Q: The target is the bacterial HTH-type transcriptional activator HxlR: MDRTMILDAYDPQCPIRNILARMSDKWSLLVIYTLSQIEKMRFGDLRRAIPDISQKMLTVTLRTLEEDGFVTRTIYPEVPPRVEYALTIRAHSLLPHIQSLIVWAKENMEPIICDRKKAAGGKR

The starting antibody Fv is: VH: QVQLVQSGAEVKKPGASVKVSCKASGYDFTSYSIHWVRQAPGQGLEWMGRIWTYEGYTKYAPRLQDRVTMTRDTSTSTVYMELSSLRSEDTAVYYCARLLNLGRNDYWGQGTTVTVSS VL: DVVMTQSPLSLPVTLGQPASISCKSSQSLDEFFFFGSLHWFQQRPGQSPRRLIYKASNRASGVPDRFSGSGSGTDFTLKISRVEAEDVGVYYCMQLNLLTATFGQGTRLEIK

The predicted pose of the binder on its target:
Amino acid sequence: MDRTMILDAYDPQCPIRNILARMSDKWSLLVIYTLSQIEKMRFGDLRRAIPDISQKMLTVTLRTLEEDGFVTRTIYPEVPPRVEYALTIRAHSLLPHIQSLIVWAKENMEPIICDRKKAAGGKR
Amino acid sequence: QVQLVQSGAEVKKPGASVKVSCKASGYDFTSYSIHWVRQAPGQGLEWMGRIWTYEGYTKYAPRLQDRVTMTRDTSTSTVYMELSSLRSEDTAVYYCARLLNLGRNDYWGQGTTVTVSS
Amino acid sequence: DVVMTQSPLSLPVTLGQPASISCKSSQSLDEFFFFGSLHWFQQRPGQSPRRLIYKASNRASGVPDRFSGSGSGTDFTLKISRVEAEDVGVYYCMQLNLLTATFGQGTRLEIK
């Protein structure tokens, strides 16, 4: 069967389903947001800007974002080498959608948290 | 020292276009976005848009979106704002500015007066 | 679109007396970069604007301690504890979020 893309949301091989899962984790969103504010940053700068991220988690997050074309990594041949990270045009085009989702979440935050507490406390 | 130096005053007729330049110095130009803000005589500040200087991505105020274009030249560390189909209400001082959500300080150009008259 | 509303729009004040300017946003803001943040600017006659307060309550570098900001959510206030002659000018609140910025209308501070 010659198939280049599967757009069925219930198919485990659906690329849209996979894209959404990878880009929507909290660390990916925080890195993207941080780089929208300071357009080029070194690893240490990013770690200081997101203080609760571990070095290992930031490494994995940046690798994932680079693989998916949301972040570029540029190596300058200094001693020691300087490595800088920046958003791509693809990542910039995502920013309005991230902002919209965050605005929605803030508007619904109190009712959602309240319902969560009811569900936890109301169980028999 | 961070400086934003803008091009000189312009006088234009209705229907023309204007292109204002803003040359940055004293910092890594591609690390920070540049905003454009205008102020009509006796009026308040109006945000026009911003350009992310590394990749050239832009976002414009909805009211101006059809008429404004922002570009940058990384080799000269210069941002440009072009406003087309000029009207008399576009008479204003145009500022470029480096603004950050997280920053303690901002930096503004000296302003460029654009006068639109027949 | 976030709308920023200032009051008063005109503020005559006696030298040495306090001044207070209110700013309300149409959407809740906070000091976290995800939701947008509130900033205060001063524009002296004939000059470019300059930031006085960033993220609601933090003074920018070189700003005298007689300037203070407070507030959260939708309601924000700029206070000048003792107005000096050099404080004459227009004061703006501004929200800046992930993408865009919006200014209030401005408050013109004048000495009586």
């Amino acid at each position: 069967m010659d198939r280049t893309m599967i757009l069925d949301a219930y198919d485990p091989q659906c690329p849209i389903r996979n894209i959404l899962a990878r880009m929507s984790d909290k660390w990916s969103l925080l890195v993207i947001y941080t780089l929208s504010q300071i357009e080029k940053m070194r690893f240490g700068d990013l770690r200081r800007a997101i203080p609760d991220i571990s070095q290992k988690m930031l490494t994995v997050t940046l690798r994932t974002l680079e693989e998916d074309g949301f972040v570029t990594r540029t190596i300058y041949p200094e001693v020691p080498p300087r490595v800088e990270y920046a958003l791509t045009i693809r990542a910039h085009s995502l920013l309005p959608h991230i902002q919209s989702l965050i605005v929605w979440a803030k508007e619904n935050m109190e009712p959602i948290i309240c319902d969560r507490k009811k569900a936890a406390g109301g169980k028999r | 020292q961070v400086q934003l130096v803008q091009s000189g005053a312009e006088v234009k007729k209705p229907g023309a276009s204007v292109k204002v330049s803003c040359k940055a110095s004293g910092y890594d130009f591609t690390s920070y976005s540049i905003h454009w803000v205008r102020q009509a005589p006796g009026q308040g500040l109006e945000w026009m848009g911003r350009i992310w200087t590394y990749e050239g991505y832009t976002k414009y105020a909805p009211r101006l979106q059809d008429r404004v274009t922002m570009t940058r030249d990384t080799s000269t560390s210069t941002v440009y704002m072009e406003l087309s189909s000029l009207r008399s209400e576009d008479t204003a001082v145009y500022y470029c500015a480096r603004l950050l959500n997280l920053g303690r300080n901002d930096y503004w150009g000296q302003g460029t007066t654009v006068t639109v008259s027949s | 679109d976030v709308v920023m509303t200032q009051s008063p729009l005109s503020l005559p004040v006696t030298l040495g007396q306090p001044a207070s300017i209110s700013c309300k946003s149409s959407q809740s803001l906070d000091e976290f970069f995800f939701f947008g943040s509130l900033h205060w600017f001063q524009q002296r006659p004939g000059q470019s604007p300059r930031r006085l307060i960033y993220k609601a309550s933090n003074r920018a570098s070189g700003v005298p301690d007689r300037f203070s900001g407070s507030g959260s959510g939708t309601d924000f206030t700029l206070k000048i504890s003792r107005v000096e002659a050099e404080d004459v000018g227009v004061y703006y609140c501004m929200q800046l979020n992930l993408l865009t910025a919006t200014f209030g209308q401005g408050t013109r501070l004048e000495i009586k």

A: All structures and binding outcomes here are computed predictions, not measurements.

Q: With each chain numbered sequentially, what does heavy D28S/Y54D do?

A: Heavy Asp28 forms a salt bridge with target Lys40. Heavy Tyr54 lies against target Glu39, Lys40 and Ala86, and its backbone hydrogen-bonds to Glu39. The variant scores far below the starting design and has no reliable modelled pose. Losing a salt bridge while placing a carboxylate beside target Glu39 is a plausible cause.

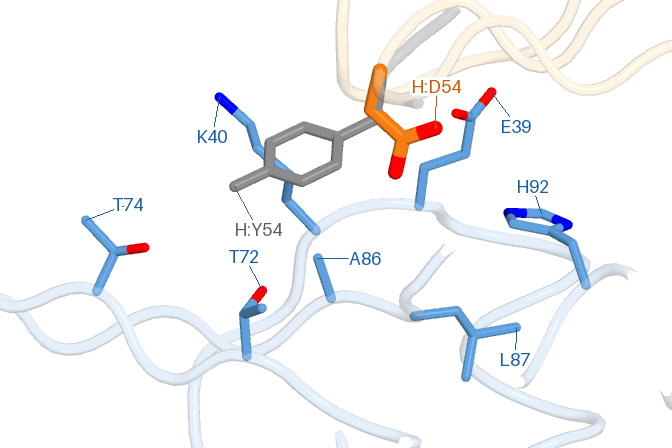
Heavy Y54D is laid onto the earlier pose near target Glu39, Lys40 and Ala86, with the old side chain gray, the new one orange and target residues blue. These views use one predicted model apiece and draw its polar contacts as dashes; the text counts only contacts that most of the models share.

Q: What about heavy W52N with light F35D?

A: Heavy Trp52 hydrogen-bonds to the backbone of target Ser36 and rests against Glu39 and His92. Light Phe35 contacts target Ile102 and Lys106. The predicted effect is negative, so the starting design stays. The pose is uncertain, but replacing two aromatics with small polar groups probably sacrifices buried surface.

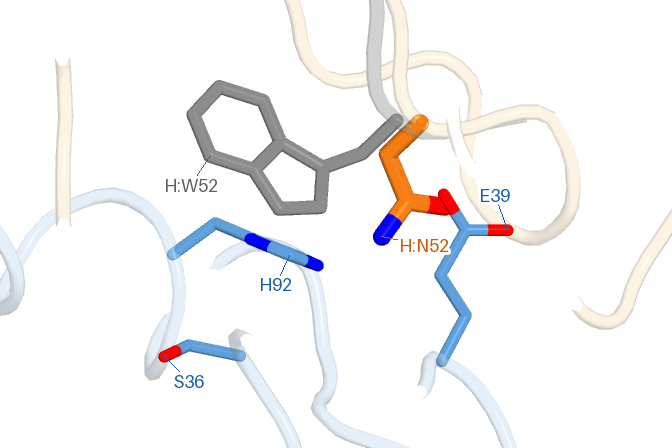
Heavy W52N is shown with target Ser36, Glu39 and His92.

Q: And heavy S31R?

A: Heavy Ser31 shares a backbone-to-backbone hydrogen bond with target Glu39. This variant scores above the start and becomes the best design so far. Arginine keeps that bond, lies along target Ile38 and Lys40, hydrogen-bonds to the Lys40 backbone and forms a salt bridge with Glu84. These gains apparently outweigh the nearby positive charges of target Lys40 and Arg82.

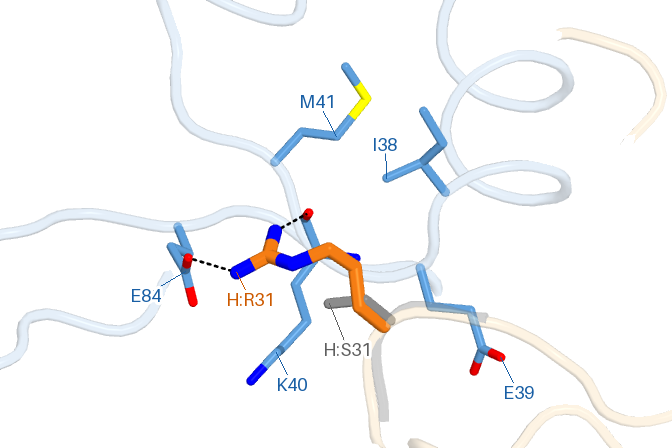
Heavy S31R is shown with target Ile38, Glu39, Lys40 and Glu84.

Q: How does light D30G fare?

A: Light Asp30, in CDR-L1, makes a salt bridge with target Lys106. The predicted effect is neutral, and aspartate stays. Glycine only grazes the lysine, which suggests that this bridge contributes little, as is common for charge pairs exposed to water.

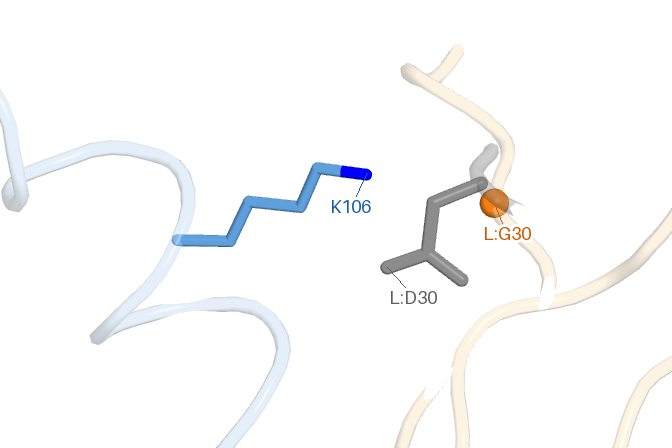
Light D30G is shown with target Lys106.

Q: What happens with heavy S33K/N101Q?

A: The backbone of heavy Ser33 hydrogen-bonds to target Glu39, while heavy Asn101 in CDR-H3 just brushes target Tyr33 and Gln37. The variant scores far below the best design so far and cannot be placed reliably. Lysine may be too long for this spot despite the nearby acid, though either substitution could be responsible.

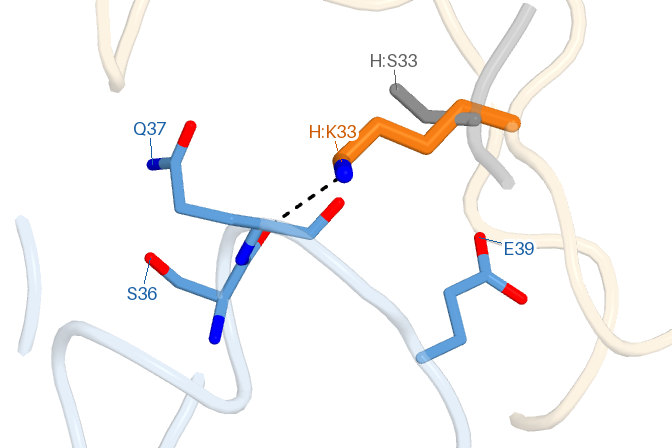
Heavy S33K is shown with target Ser36, Gln37 and Glu39.

Q: And heavy R31K with light L99F?

A: Heavy Arg31 engages target Ile38, Glu39, Lys40 and Glu84. Light Leu99 sits against target Leu95 and Pro96 on a helix. Here the predicted effect is strongly negative. Lysine keeps the target Ile38 and Glu39 contacts but loses Lys40 and Glu84, while phenylalanine adds target Gln99. Charge alone may not replace arginine's branched hydrogen-bonding group, or the ring may fit the helix poorly.

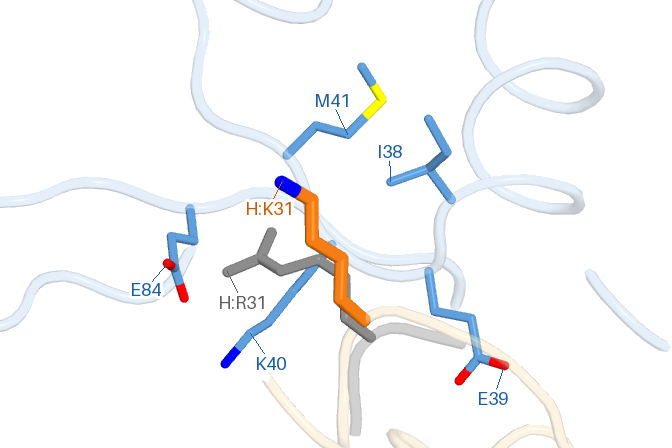
Heavy R31K is shown with target Ile38, Glu39, Lys40 and Glu84.

Q: What comes of heavy W52K with light L98N?

A: Heavy Trp52 spans target Ser36, Glu39 and His92. Light Leu98 contacts target Tyr33 and Gln99, with a hydrogen bond from its backbone to the latter. The pair scores far below the best design so far. No dependable pose emerges, but the loss of two largely nonpolar contact surfaces is a likely reason.

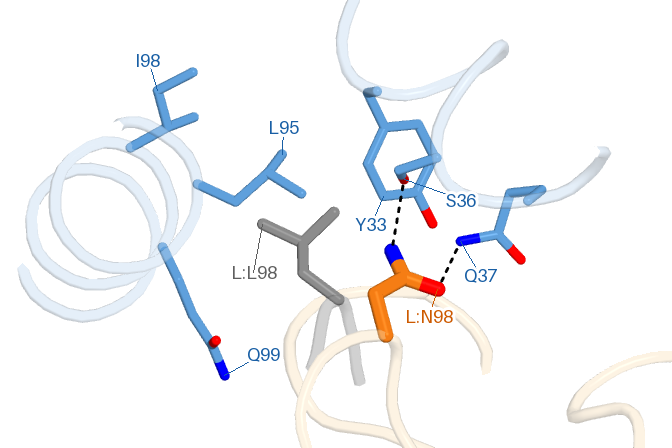
Light L98N is shown with target Tyr33, Leu95, Ile98 and Gln99.

Q: How about heavy Y57F with light L98T?

A: Heavy Tyr57 covers target Ile89, His92 and Ser93, and light Leu98 meets target Tyr33 and Gln99. The predicted effect is large and negative. Phenylalanine keeps the tyrosine's contacts, whereas threonine trades the leucine's for a hydrogen bond to target Gln37. Heavy Tyr54 also gains one to target Thr74. Lost leucine packing seems the likelier cause, although neither substitution is tested alone.

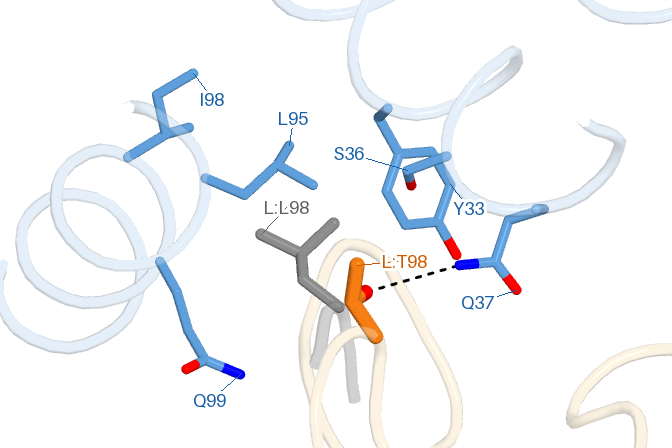
Light L98T is shown with target Tyr33, Gln37 and Gln99.

Q: What does heavy W52Q with light S28Y do?

A: Heavy Trp52 donates a hydrogen bond to the target Ser36 backbone, and light Ser28 hydrogen-bonds to target Lys106. This variant scores far below the best design so far. Glutamine still touches target Glu39 and His92, and tyrosine leans on Lys106, but both bonds disappear, as does the bridge from heavy Arg31 to target Glu84. A new bond from heavy Ser33 to target Glu39 apparently cannot compensate.

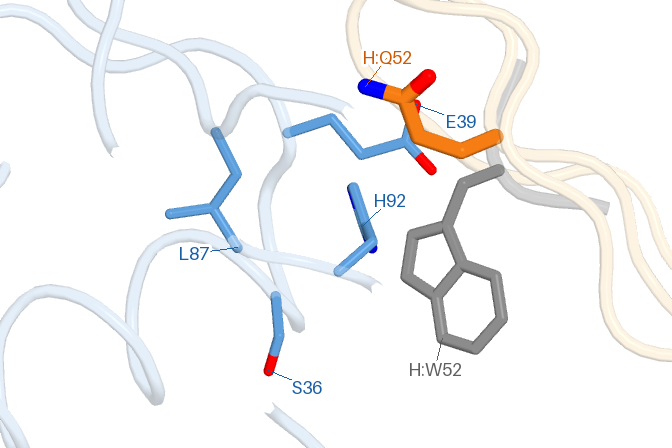
Heavy W52Q is shown with target Ser36, Glu39 and His92.

Q: And heavy E55S with light F34P?

A: Heavy Glu55 rests against target Ile89 and His92, and light Phe34 against target Leu30, Tyr33 and Ile102. The predicted effect is positive, so both substitutions are carried forward. Serine hydrogen-bonds to target His92, and proline retains Tyr33 and Ile102. Heavy Arg31 loses its packing against target Lys40, and heavy Ser33 its backbone bond to target Glu39. The gain could reflect the new bond, less negative charge near Glu39 or a stiffer CDR-L1.

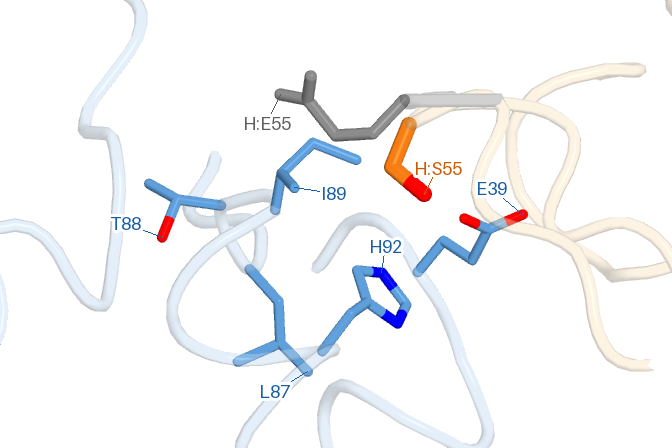
Heavy E55S is shown with target Glu39, Ile89 and His92.

Q: What about heavy W52L alone?

A: Heavy Trp52 still bonds to target Ser36 and lies against Glu39 and His92. Leucine scores far below it and leaves the pose unresolved. This variant isolates the position and suggests that hydrophobicity is not enough, since leucine has neither the broad ring nor its NH donor.

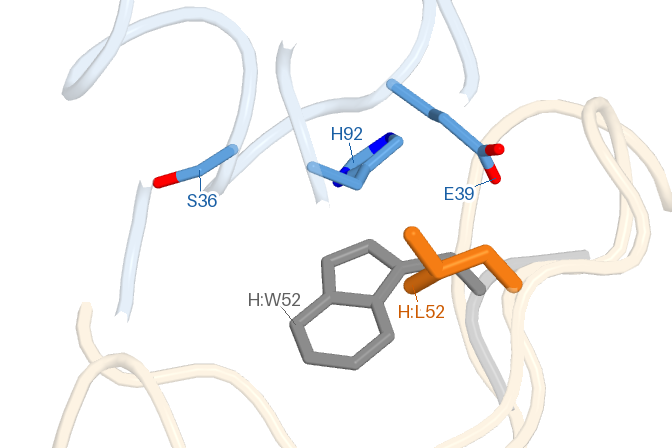
Heavy W52L is shown with target Ser36, Glu39 and His92.

Q: How does heavy T53H/S55I fare?

A: Heavy Thr53 hydrogen-bonds to target Glu39 through both backbone and side chain, and heavy Ser55 bonds to target His92. The predicted effect is strongly negative, with no trustworthy pose. Swapping small hydroxyl side chains for bulkier ones may break these bonds and crowd CDR-H2.

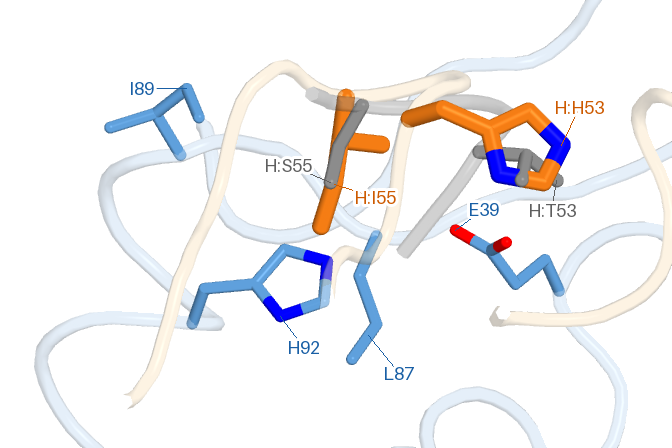
Heavy T53H/S55I is laid onto the earlier pose near target Glu39, Ile89 and His92.

Q: And heavy W52R/S55Y?

A: Heavy Trp52 and Ser55 hydrogen-bond to target Ser36 and His92, respectively. The variant scores far below the best design so far. Arginine reproduces the tryptophan's contacts, and tyrosine bonds to target Thr72 instead of His92. Some contacts appear elsewhere, but heavy Arg31 loses its bridge to target Glu84. That loss may matter, though the contacts do not clearly explain so large a drop.

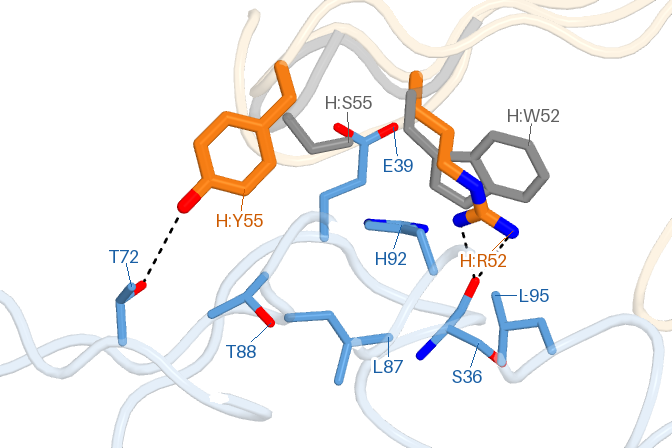
Heavy W52R/S55Y is shown with target Ser36, Glu39, Thr72 and His92.

Q: What happens with heavy R50I?

A: Heavy Arg50 makes only glancing contact with target Ser36. The variant scores about level with the best design so far, and arginine stays. Isoleucine has no lasting target contact, and light Ser28 stops resting against target Lys106. The arginine's charge therefore seems dispensable.

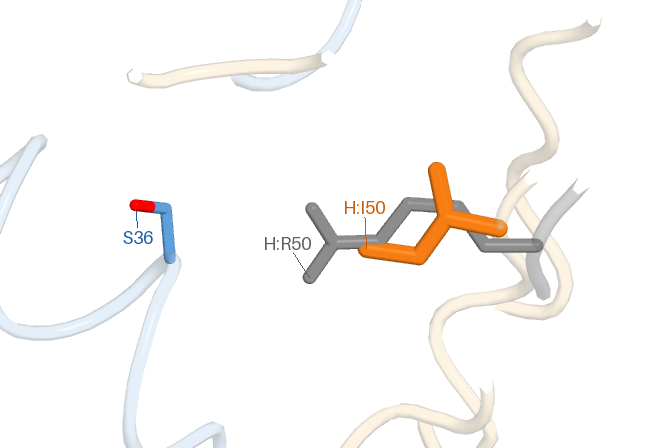
Heavy R50I is shown with target Ser36.

Q: What about heavy Y54L with light N97D?

A: Heavy Tyr54 contacts target Glu39, Lys40 and Ala86, and light Asn97 touches target Gln99. This pair scores above the best design so far, and both substitutions are kept. Leucine gives up target Ala86 but preserves the other contacts, including the backbone bond to Glu39, and aspartate still meets Gln99.

Elsewhere, heavy Arg31 settles back against target Lys40, and light Phe33 takes over target Ile102 from light Pro34. Target Lys106 gains a bond to the light Ser28 backbone while losing packing against light Ser28 and Phe35. The benefit may lie in these adjustments, and neither substitution can be credited alone.

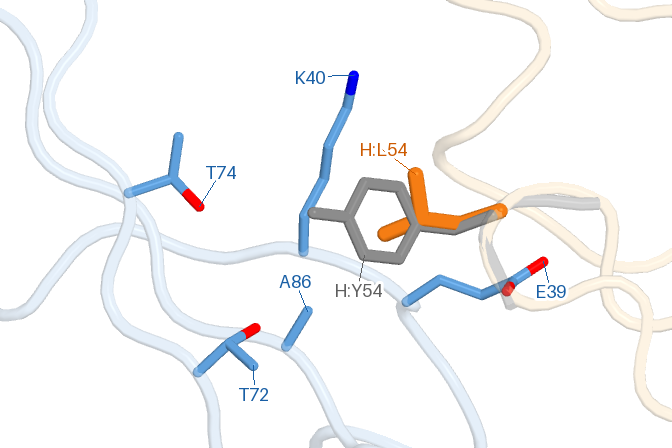
Heavy Y54L is shown with target Glu39, Lys40 and Ala86.

Q: And heavy R50Y?

A: Heavy Arg50 now skims target Ser36 and Gln37. The predicted effect is strongly negative. Tyrosine makes no stable target contact itself. Heavy Trp52 gains packing but loses its hydrogen bond to target Ser36, and heavy Tyr57 loses target Ile89 and Ser93. Since isoleucine is tolerated here, the rigid ring probably displaces its neighbours.

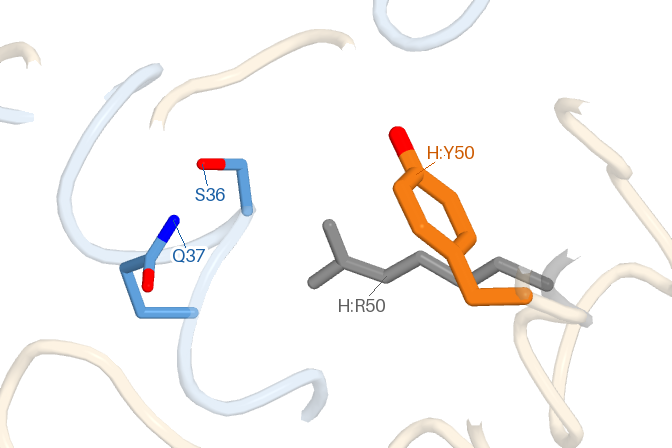
Heavy R50Y is shown with target Ser36 and Gln37.

Q: Which design is best overall?

A: It carries heavy S31R/Y54L/E55S and light F34P/N97D, scores far above the start and has a confidently predicted interface: VH: QVQLVQSGAEVKKPGASVKVSCKASGYDFTRYSIHWVRQAPGQGLEWMGRIWTLSGYTKYAPRLQDRVTMTRDTSTSTVYMELSSLRSEDTAVYYCARLLNLGRNDYWGQGTTVTVSS VL: DVVMTQSPLSLPVTLGQPASISCKSSQSLDEFFPFGSLHWFQQRPGQSPRRLIYKASNRASGVPDRFSGSGSGTDFTLKISRVEAEDVGVYYCMQLDLLTATFGQGTRLEIK

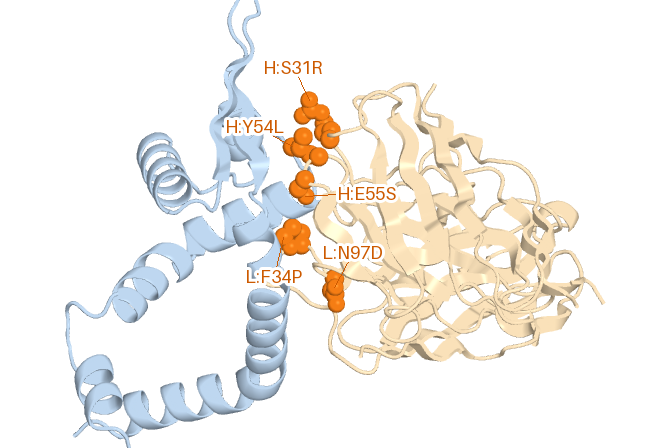
The whole complex is shown with the target pale blue, the binder pale orange and side chains that differ from the start as orange spheres.

Q: What does this target want from a binder?

A: The predictions favor a heavy chain that surrounds the target's Ile38 to Lys40 loop with hydrogen bonds and close packing. The clearest evidence, from single substitutions, supports heavy Arg31, which reaches target Glu84, and heavy Trp52, which combines a broad ring with a bond to target Ser36. Paired substitutions suggest small hydroxyl side chains at heavy 53 and 55, leucine at heavy 54 and an acid at heavy 28 facing target Lys40.

Along the target's helices, the favored design offers mostly nonpolar surface. Heavy Tyr57 covers target Ile89 and His92, light Phe33 and Pro34 meet target Tyr33, and light Leu98 and Leu99 line the target from Leu95 to Gln99.

The predictions tolerate glycine at light 30 and isoleucine at heavy 50, but disfavor replacing heavy Trp52 or putting tyrosine at heavy 50. With less certainty, they also disfavor an acid at heavy 54, lysine at heavy 31 or 33, bulk at heavy 53 or 55, and polar side chains at light 98.